Biochemist: The target is an XRE family transcriptional regulator from Actinomycetes: MTEKVFLTSDLARAARAFTKVSAATIAKKAGVTREQVKEFERGRGNLSDDEKSRVRASLEFYGALFIPEDDLAGYGVRRRYTREKLMRLNDWEDEGGYS

The starting antibody Fv is: VH: QVQLVQSGAEVKKPGASVKVSCKASGYDITLFAVEWVRQAPRQGLEWMGEIFNYNDVTRLNQKFKDRVTMTRDTSTSTVYMELSSLRSEDTAVYYCARTSPEIPMDYWGQGTLVTVSS VL: DIVMTQTPLSLSVTPGQPASISCRSSQSLLFEEGINDVYWYLHKPGQPPQLLIYEASNRFSGVPDRFSGSGSGTDFTLKISRVEAEDVGVYYCMQNLQFPYTFGGGTKVEIK

The two are predicted to dock like this:
């Protein structure tokens, strides 16, 4: 079922913690202000549905994987990059070439 | 080995559309965003927009946002850029480039020449 | 939009001599923790553009150490300590601080 973007302040905080990037970095990629991200994480800010969508997309870009609620557990978040994927990313950067 | 291979050159008339493909190999396309950049004759590079790595969210240069669509097909590791309502000033070489969370536009496709003439 | 101004527009360099390319932005490109969101690309004839320098001063993988980047805030420089024939092409700076991402106008480097 397609619904409007689900993002709560505590999911945003948890997701950003997993990405290890600053609120400013999330905001830059999302096209919102650092203050908007920080206030939202504190449960005080107003993000429009479009702004929430962009903040969630930015969190996902930096490595958060959101997990929808099911019969066994509520909505959650995990790291999208496994250790194996992180190792492959480092190997790819070593293959840069000047020609 | 990271490669981005683009579709071949195209000749179009004003008012038509063009869809350029960018096929990725040597990396997991879901880990990287893709940028589109063009270069008109005797001009510099102009960023058109990007499609995000996981969720197909796009960020578009306001100059193009009414005419450009970017899509992704993860099953074929291919990203597409479609530019509609073509004008002669859209004649350019169009590049795709990948972007990681750490380094933007680290590897580029070979470019696709699009010529718009009547 | 952030304007990136490159100088010179072209350089004709004797092989083995140094080259220096300047890039100035219309506003500071300094981000958090001292990171400058400036990137240098080389577009060689017949090849796709390639990344040389990221975050103002870091060489990308495989880039020879004769290339170096420096600068902070609004003024950035790419230096080639000894220009070689393979270095011919157009050099671009790019800012990644805010949308839309923008490039400098380019500096063509030739061997004379």
């Amino acid at each position: 079922m397609t619904e409007k973007v689900f993002l709560t302040s505590d999911l945003a905080r948890a997701a950003r913690a997993f990405t290890k990037v600053s609120a400013a970095t999330i905001a830059k990629k999302a096209g919102v202000t650092r203050e908007q991200v920080k206030e939202f994480e504190r449960g005080r800010g107003n993000l429009s549905d479009d702004e929430k969508s962009r903040v969630r997309a930015s969190l996902e870009f930096y490595g958060a994987l959101f997990i929808p609620e099911d019969d066994l557990a509520g909505y959650g978040v995990r790291r999208r990059y496994t250790r194996e994927k992180l190792m492959r990313l480092n190997d790819w950067e070593d293959e840069g070439g000047y020609s | 080995q990271v490669q981005l291979v683009q579709s071949g050159a195209e000749v179009k008339k004003p008012g038509a559309s063009v869809k350029v493909s960018c096929k990725a190999s040597g990396y997991d396309i879901t880990l990287f965003a893709v940028e589109w950049v063009r270069q008109a004759p005797r001009q510099g590079l102009e960023w058109m927009g990007e499609i995000f790595n996981y969720n197909d969210v796009t960020r578009l240069n306001q100059k193009f946002k009414d005419r450009v669509t970017m899509t992704r097909d993860t099953s074929t590791s291919t990203v597409y850029m479609e530019l509609s309502s073509l004008r002669s000033e859209d004649t350019a070489v169009y590049y795709c480039a990948r972007t990681s969370p750490e380094i933007p536009m680290d590897y580029w496709g070979q470019g696709t020449l699009v010529t718009v003439s009547s | 939009d952030i304007v990136m101004t490159q100088t010179p527009l072209s350089l004709s360099v004797t092989p083995g001599q140094p080259a220096s390319i300047s890039c100035r932005s219309s506003q500071s490109l300094l981000f958090e923790e001292g990171i400058n969101d400036v990137y240098w690309y080389l577009h060689k004839p017949g090849q796709p553009p390639q990344l040389l320098i990221y975050e103002a001063s870091n060489r990308f993988s495989g880039v020879p150490d004769r290339f170096s980047g420096s600068g902070s805030g609004t003024d950035f420089t790419l230096k080639i300590s000894r220009v070689e024939a393979e270095d011919v092409g157009v050099y671009y700076c790019m800012q990644n601080l805010q949308f839309p991402y923008t490039f400098g106008g380019g500096t063509k480097v030739e061997i004379k």

Structural biologist: Every structure and binding outcome here is predicted by computation rather than measured.

Biochemist: Numbering each chain sequentially, heavy chain (HC) Leu31 rests against target Tyr81 and Leu89. Should HC L31F be considered a gain-of-binding mutant?

Structural biologist: No, predicted binding is neutral, so the parent sequence stays. HC Phe31 keeps both neighbours, reaches target Lys85 and makes a backbone hydrogen bond to target Tyr81. But HC Ala33 and Asn53 leave target Phe61, which may offset those additions.

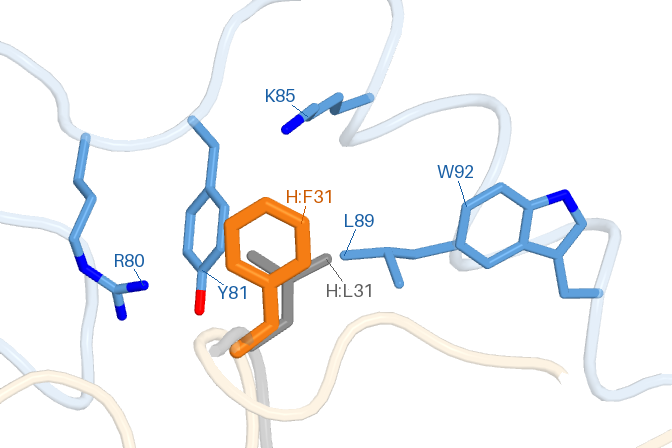
HC L31F is shown near target Tyr81, Lys85 and Leu89, with the old side chain gray, the new one orange and target residues blue. Only one of the repeated predictions is pictured each time, with dashes for its possible hydrogen bonds; a bond that most other predictions lack is treated as absent in the text.

Biochemist: HC Tyr54 touches target Leu65 and Arg80, while light chain (LC) Glu33 has no stable partner. How's binding affected by HC Y54L + LC E33K?

Structural biologist: It isn't, really, in the prediction, and neither mutation is kept. HC Leu54 retains only target Arg80, and LC Lys33 finds no partner either. The tyrosine ring seems dispensable here.

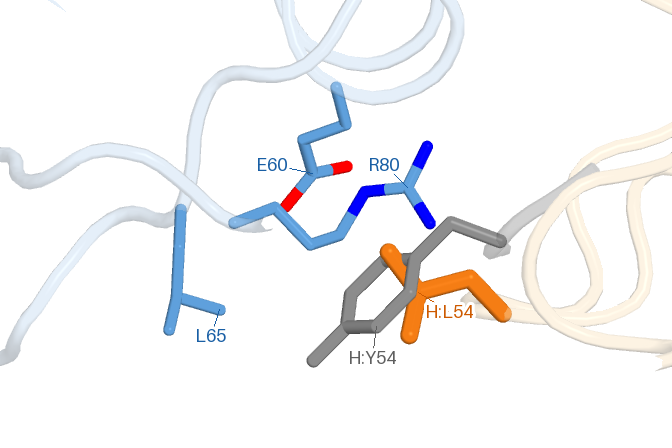
HC Y54L is shown with target Glu60, Leu65 and Arg80.

Biochemist: HC Asp28 forms a salt bridge with target Lys85, as LC Asp37 does with target Lys28. Is binding lost with HC D28G + LC D37A?

Structural biologist: Yes, predicted binding declines, so the parent sequence stands. Neither small replacement holds a target contact, and the bridge from LC Glu32 to target Arg34 also disappears. Lost charge pairing is the likely cause, though this mutant can't divide the blame between its mutations.

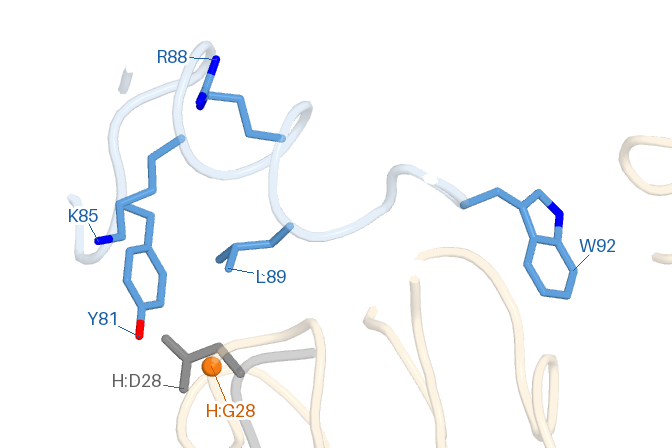
HC D28G is shown with target Lys85, Arg88 and Trp92.

Biochemist: HC Glu50 pairs with target Lys29, and LC Ser61 hydrogen-bonds to the backbone of target Asp94 and Gly96. Does HC E50Y + LC S61T weaken binding?

Structural biologist: No, modelled binding looks unaffected, and the pair isn't carried forward. HC Tyr50 lies against target Lys29 and hydrogen-bonds to its backbone, while LC Thr61 only grazes target Gly97 and Tyr98. The tyrosine's contacts may compensate for the lost polar interactions.

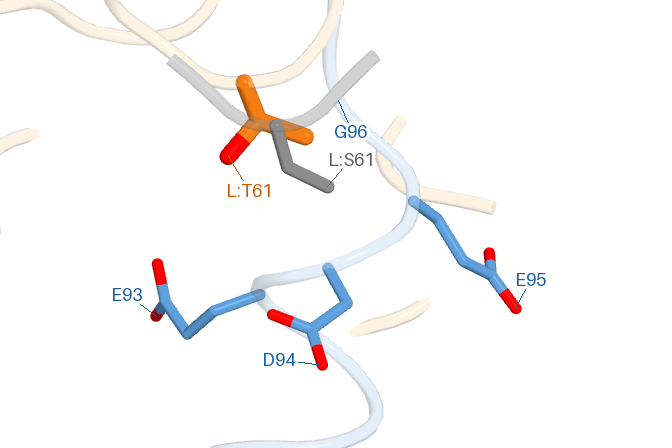
LC S61T is shown with target Glu93, Asp94, Glu95 and Gly96.

Biochemist: HC Asn55 hydrogen-bonds to target Glu60. What's your best estimate: does HC N55K strengthen, weaken or preserve binding?

Structural biologist: Preserves it, by this prediction, leaving the parent sequence unchanged. The lysine forms no salt bridge with target Glu60 and merely brushes target Glu3. HC Tyr54 trades target Leu65 for Arg56 and Ala57, perhaps making up for the missing hydrogen bond.

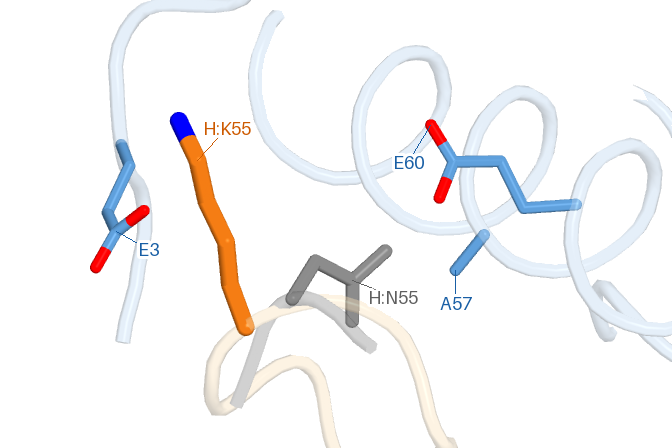
HC N55K is shown with target Glu3, Ala57 and Glu60.

Biochemist: HC N55S replaces that same partner of target Glu60. Should it count as a gain-of-binding mutant?

Structural biologist: Yes, it's predicted to gain binding, and it becomes the parent sequence. HC Ser55 hardly reaches target Ala57 and Glu60, but HC Tyr54 now leans on target Glu60, and HC Val57 on target Arg54. A smaller side chain may let the loop settle, although other contacts are lost and the gain has no clear explanation.

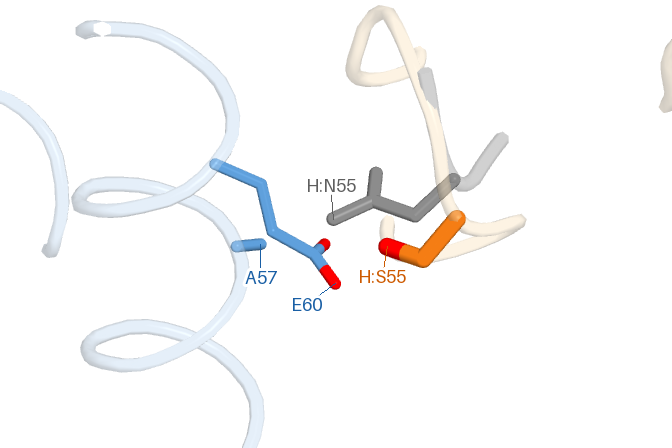
HC N55S is shown with target Ala57 and Glu60.

Biochemist: HC Ala33 in CDR-H1 and HC Thr99 in CDR-H3 both touch target Phe61. How's binding affected by HC A33F + HC T99D?

Structural biologist: Positively, in the model, and both join the parent sequence. HC Phe33 lies against target Lys29 and Phe61, while HC Asp99 and the unchanged HC Glu35 form salt bridges with that lysine. Acids around its charged tip and a ring beside its hydrocarbon stem plausibly suit it well, but neither mutation can take the credit alone.

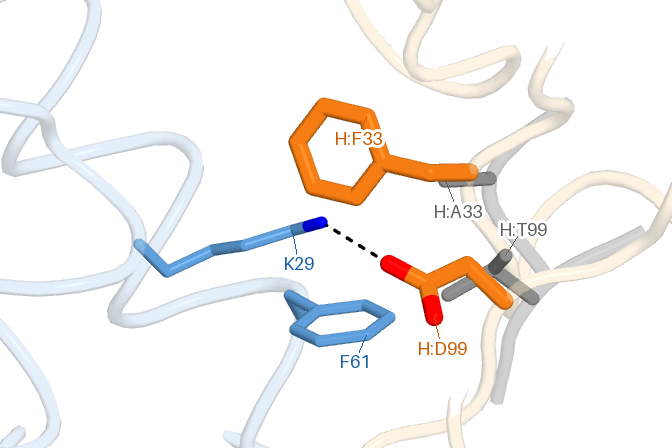
HC A33F + HC T99D is shown with target Lys29 and Phe61.

Biochemist: HC Leu31 now touches target Arg80, and HC Arg59 sits against the similarly charged target Arg54. Is binding lost with HC L31F + HC R59T?

Structural biologist: No, a gain is predicted, and both are carried forward. HC Phe31 spreads across target Arg80, Tyr81 and Lys85, and HC Thr59 scarcely meets target Arg54. Relief of charge repulsion is a plausible reason, since HC L31F alone is neutral in the starting design. The background differs, however, so the ring may contribute too.

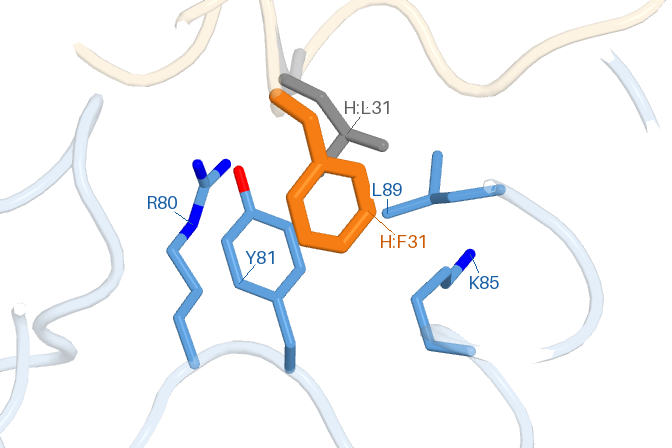
HC L31F is shown with target Arg80, Tyr81, Lys85 and Leu89.

Biochemist: HC Phe33 contacts target Lys29 and Phe61. Does HC F33L weaken binding?

Structural biologist: Yes, it's predicted to, so phenylalanine stays. Leucine touches the same residues, but the binding pose moves. A broad, flat ring probably fills this space better than a branched side chain.

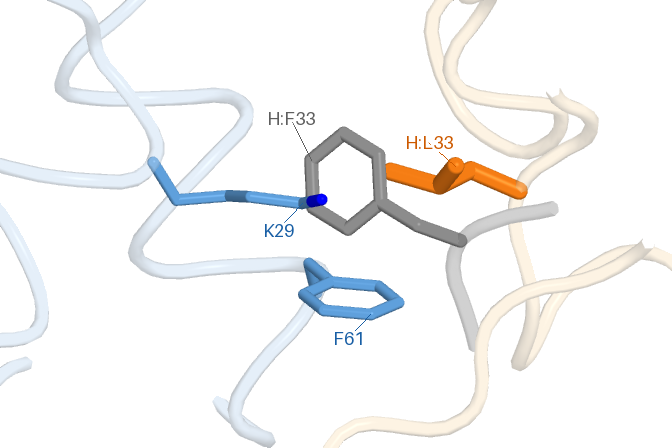
HC F33L is shown with target Lys29 and Phe61.

Biochemist: HC Asp28 still pairs with target Lys85. Could you estimate whether HC D28Q strengthens, weakens or preserves binding?

Structural biologist: Preserves it, by the computed estimate, and the parent sequence stays. Glutamine holds no lasting contact and the antibody repositions, so this bridge appears expendable. That casts suspicion on LC D37A in the earlier double mutant, although glycine at HC position 28 could carry its own cost.

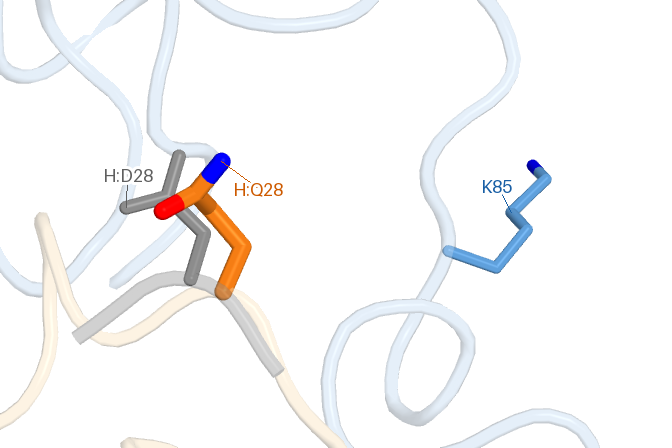
HC D28Q is shown with target Lys85.

Biochemist: Back at HC Phe33, beside target Lys29 and Phe61, should HC F33Y be considered a gain-of-binding mutant?

Structural biologist: No, binding is expected to be neutral, so it isn't adopted. Tyrosine keeps both contacts, and its hydroxyl adds no evident bond to the target. Together with the leucine result, this suggests that the aromatic ring is what matters.

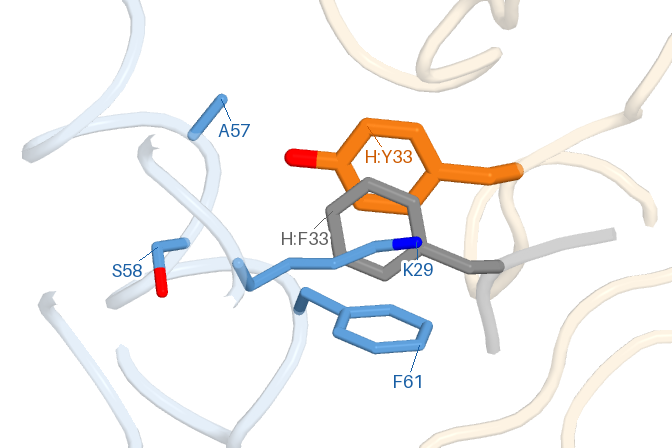
HC F33Y is shown with target Lys29, Ala57, Ser58 and Phe61.

Biochemist: LC Phe60, in CDR-L2, rests on target Gly97. How's binding affected by LC F60N?

Structural biologist: It isn't appreciably, by the prediction, and the parent sequence is retained. Asparagine loses the contact and the pose adjusts, so the ring's contact with that glycine probably contributes little.

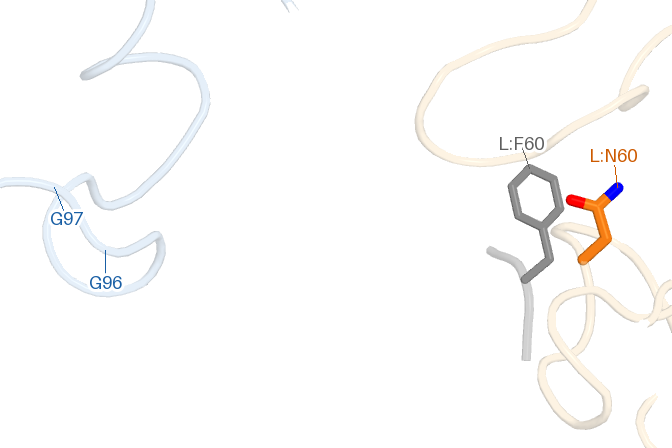
LC F60N is shown with target Gly96 and Gly97.

Biochemist: HC Phe52 covers Ala57, Glu60 and Phe61 on a target helix, and LC Phe99 touches target Lys29 and Gly31. Is binding lost with HC F52L + LC F99Y?

Structural biologist: Yes, computed binding declines, and neither is kept. In an altered pose, HC Leu52 reaches only target Ala57, whereas LC Tyr99 keeps its neighbours and adds a hydrogen bond to the backbone of target Lys29. Reduced coverage of the helix is a reasonable explanation, but the tyrosine's effect isn't isolated.

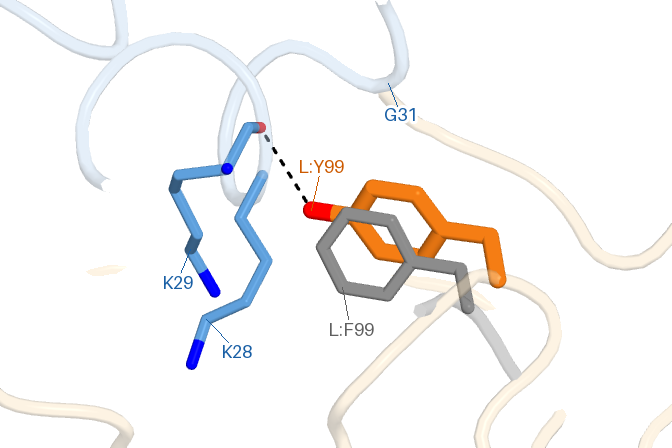
LC F99Y is shown with target Lys28, Lys29 and Gly31.

Biochemist: HC Phe31 lies across target Arg80, Tyr81 and Lys85, with LC Phe99 still on target Lys29 and Gly31. Does HC F31E + LC F99Y weaken binding?

Structural biologist: Yes, in the model it does, so the parent sequence holds. HC Glu31 touches target Arg80, hydrogen-bonds to target Tyr81 and pairs with target Lys85, and LC Tyr99 again bonds to the backbone of target Lys29. These bonds may not repay the cost of stripping water from polar groups. Both mutants containing LC F99Y fare worse, so that mutation could also be responsible.

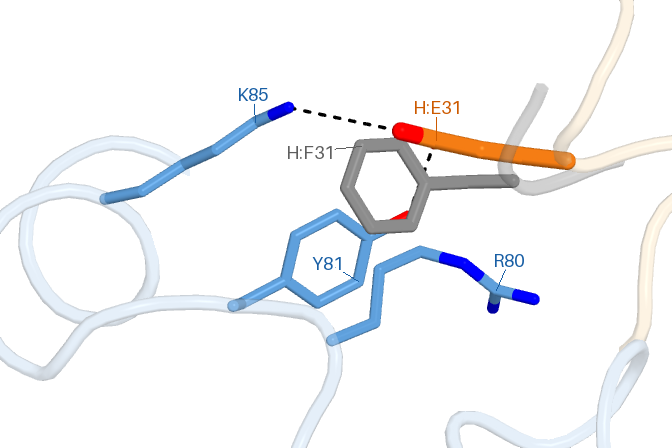
HC F31E is shown with target Arg80, Tyr81 and Lys85.

Biochemist: HC Pro101, in CDR-H3, nestles against target Phe61 and Tyr62, and LC Phe99 meets target Lys29 and Gly31. Would you estimate that HC P101D + LC F99Q strengthens, weakens or preserves binding?

Structural biologist: Weakens it greatly, by this prediction, and both are dropped. The pose changes, HC Asp101 has no stable contact, and LC Gln99 only skims target Lys29. Polar replacements probably dismantle the hydrophobic packing, and removing proline may loosen its loop, though each mutation's share is unknown.

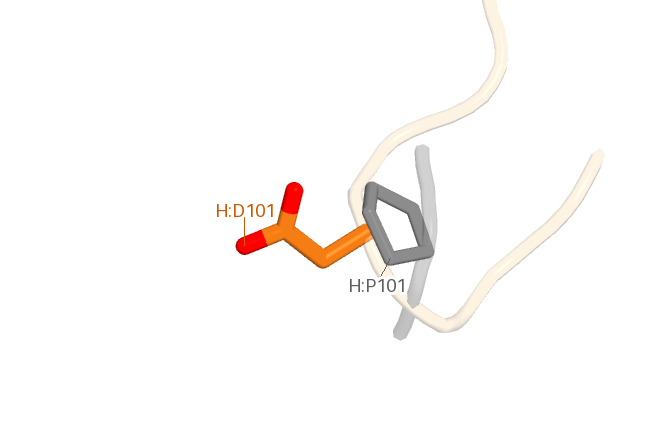
HC P101D is shown with the old binder laid onto the new pose and no target residue close enough to draw.

Biochemist: HC Tyr54 leans on target Glu60. Should HC Y54E be considered a gain-of-binding mutant?

Structural biologist: No, predicted binding is neutral, and tyrosine stays. The new glutamate sits near the like charge of target Glu60, and the pose moves. The contacts don't explain why that is tolerated, but the earlier leucine also suggests a permissive position.

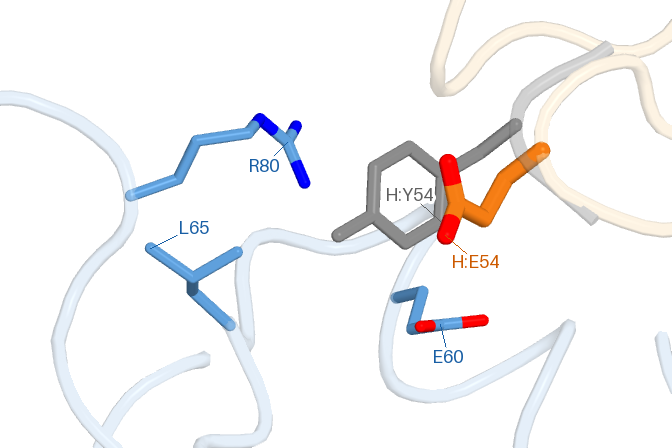
HC Y54E is shown with target Glu60, Leu65 and Arg80.

Biochemist: Which sequence ranks best overall?

Structural biologist: The one carrying HC L31F + A33F + N55S + R59T + T99D, with the LC unchanged. Its interface is confidently modelled, and its predicted binding is far better than the starting design's: VH: QVQLVQSGAEVKKPGASVKVSCKASGYDITFFFVEWVRQAPRQGLEWMGEIFNYSDVTTLNQKFKDRVTMTRDTSTSTVYMELSSLRSEDTAVYYCARDSPEIPMDYWGQGTLVTVSS VL: DIVMTQTPLSLSVTPGQPASISCRSSQSLLFEEGINDVYWYLHKPGQPPQLLIYEASNRFSGVPDRFSGSGSGTDFTLKISRVEAEDVGVYYCMQNLQFPYTFGGGTKVEIK

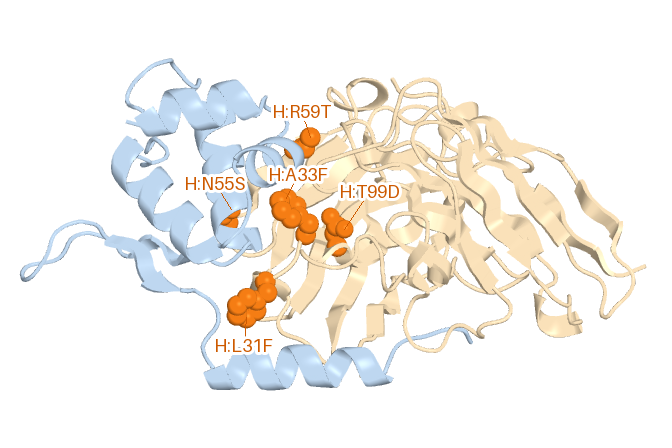
The whole final complex is shown with the target pale blue, the binder pale orange and side chains that differ from the start as orange spheres.

Biochemist: What does this target want from a binder?

Structural biologist: The predictions favor an interface built around target Lys29 and Phe61. HC Glu35, Glu50 and Asp99 supply acids for the lysine, though tyrosine appears tolerated at HC 50. An aromatic ring at HC 33, phenylalanine or tyrosine, spans both target residues. Nonpolar packing from HC Phe52, HC Pro101 and LC Phe99 also looks important, as does LC Asp37 opposite target Lys28, but that evidence comes from paired mutations.

Nearby, they favor a small serine at HC 55, and phenylalanine at HC 31 together with an uncharged threonine at HC 59, facing target Arg54. LC framework residues, including Leu42, Phe67 and Asp87, cradle target Tyr98, although no mutant tests them. HC 28, HC 54 and LC 60 seem more forgiving.

The predictions argue against shrinking the rings at HC 33 and 52, putting polar side chains at HC 101 and LC 99, and assuming that an extra hydrogen bond or salt bridge means tighter binding.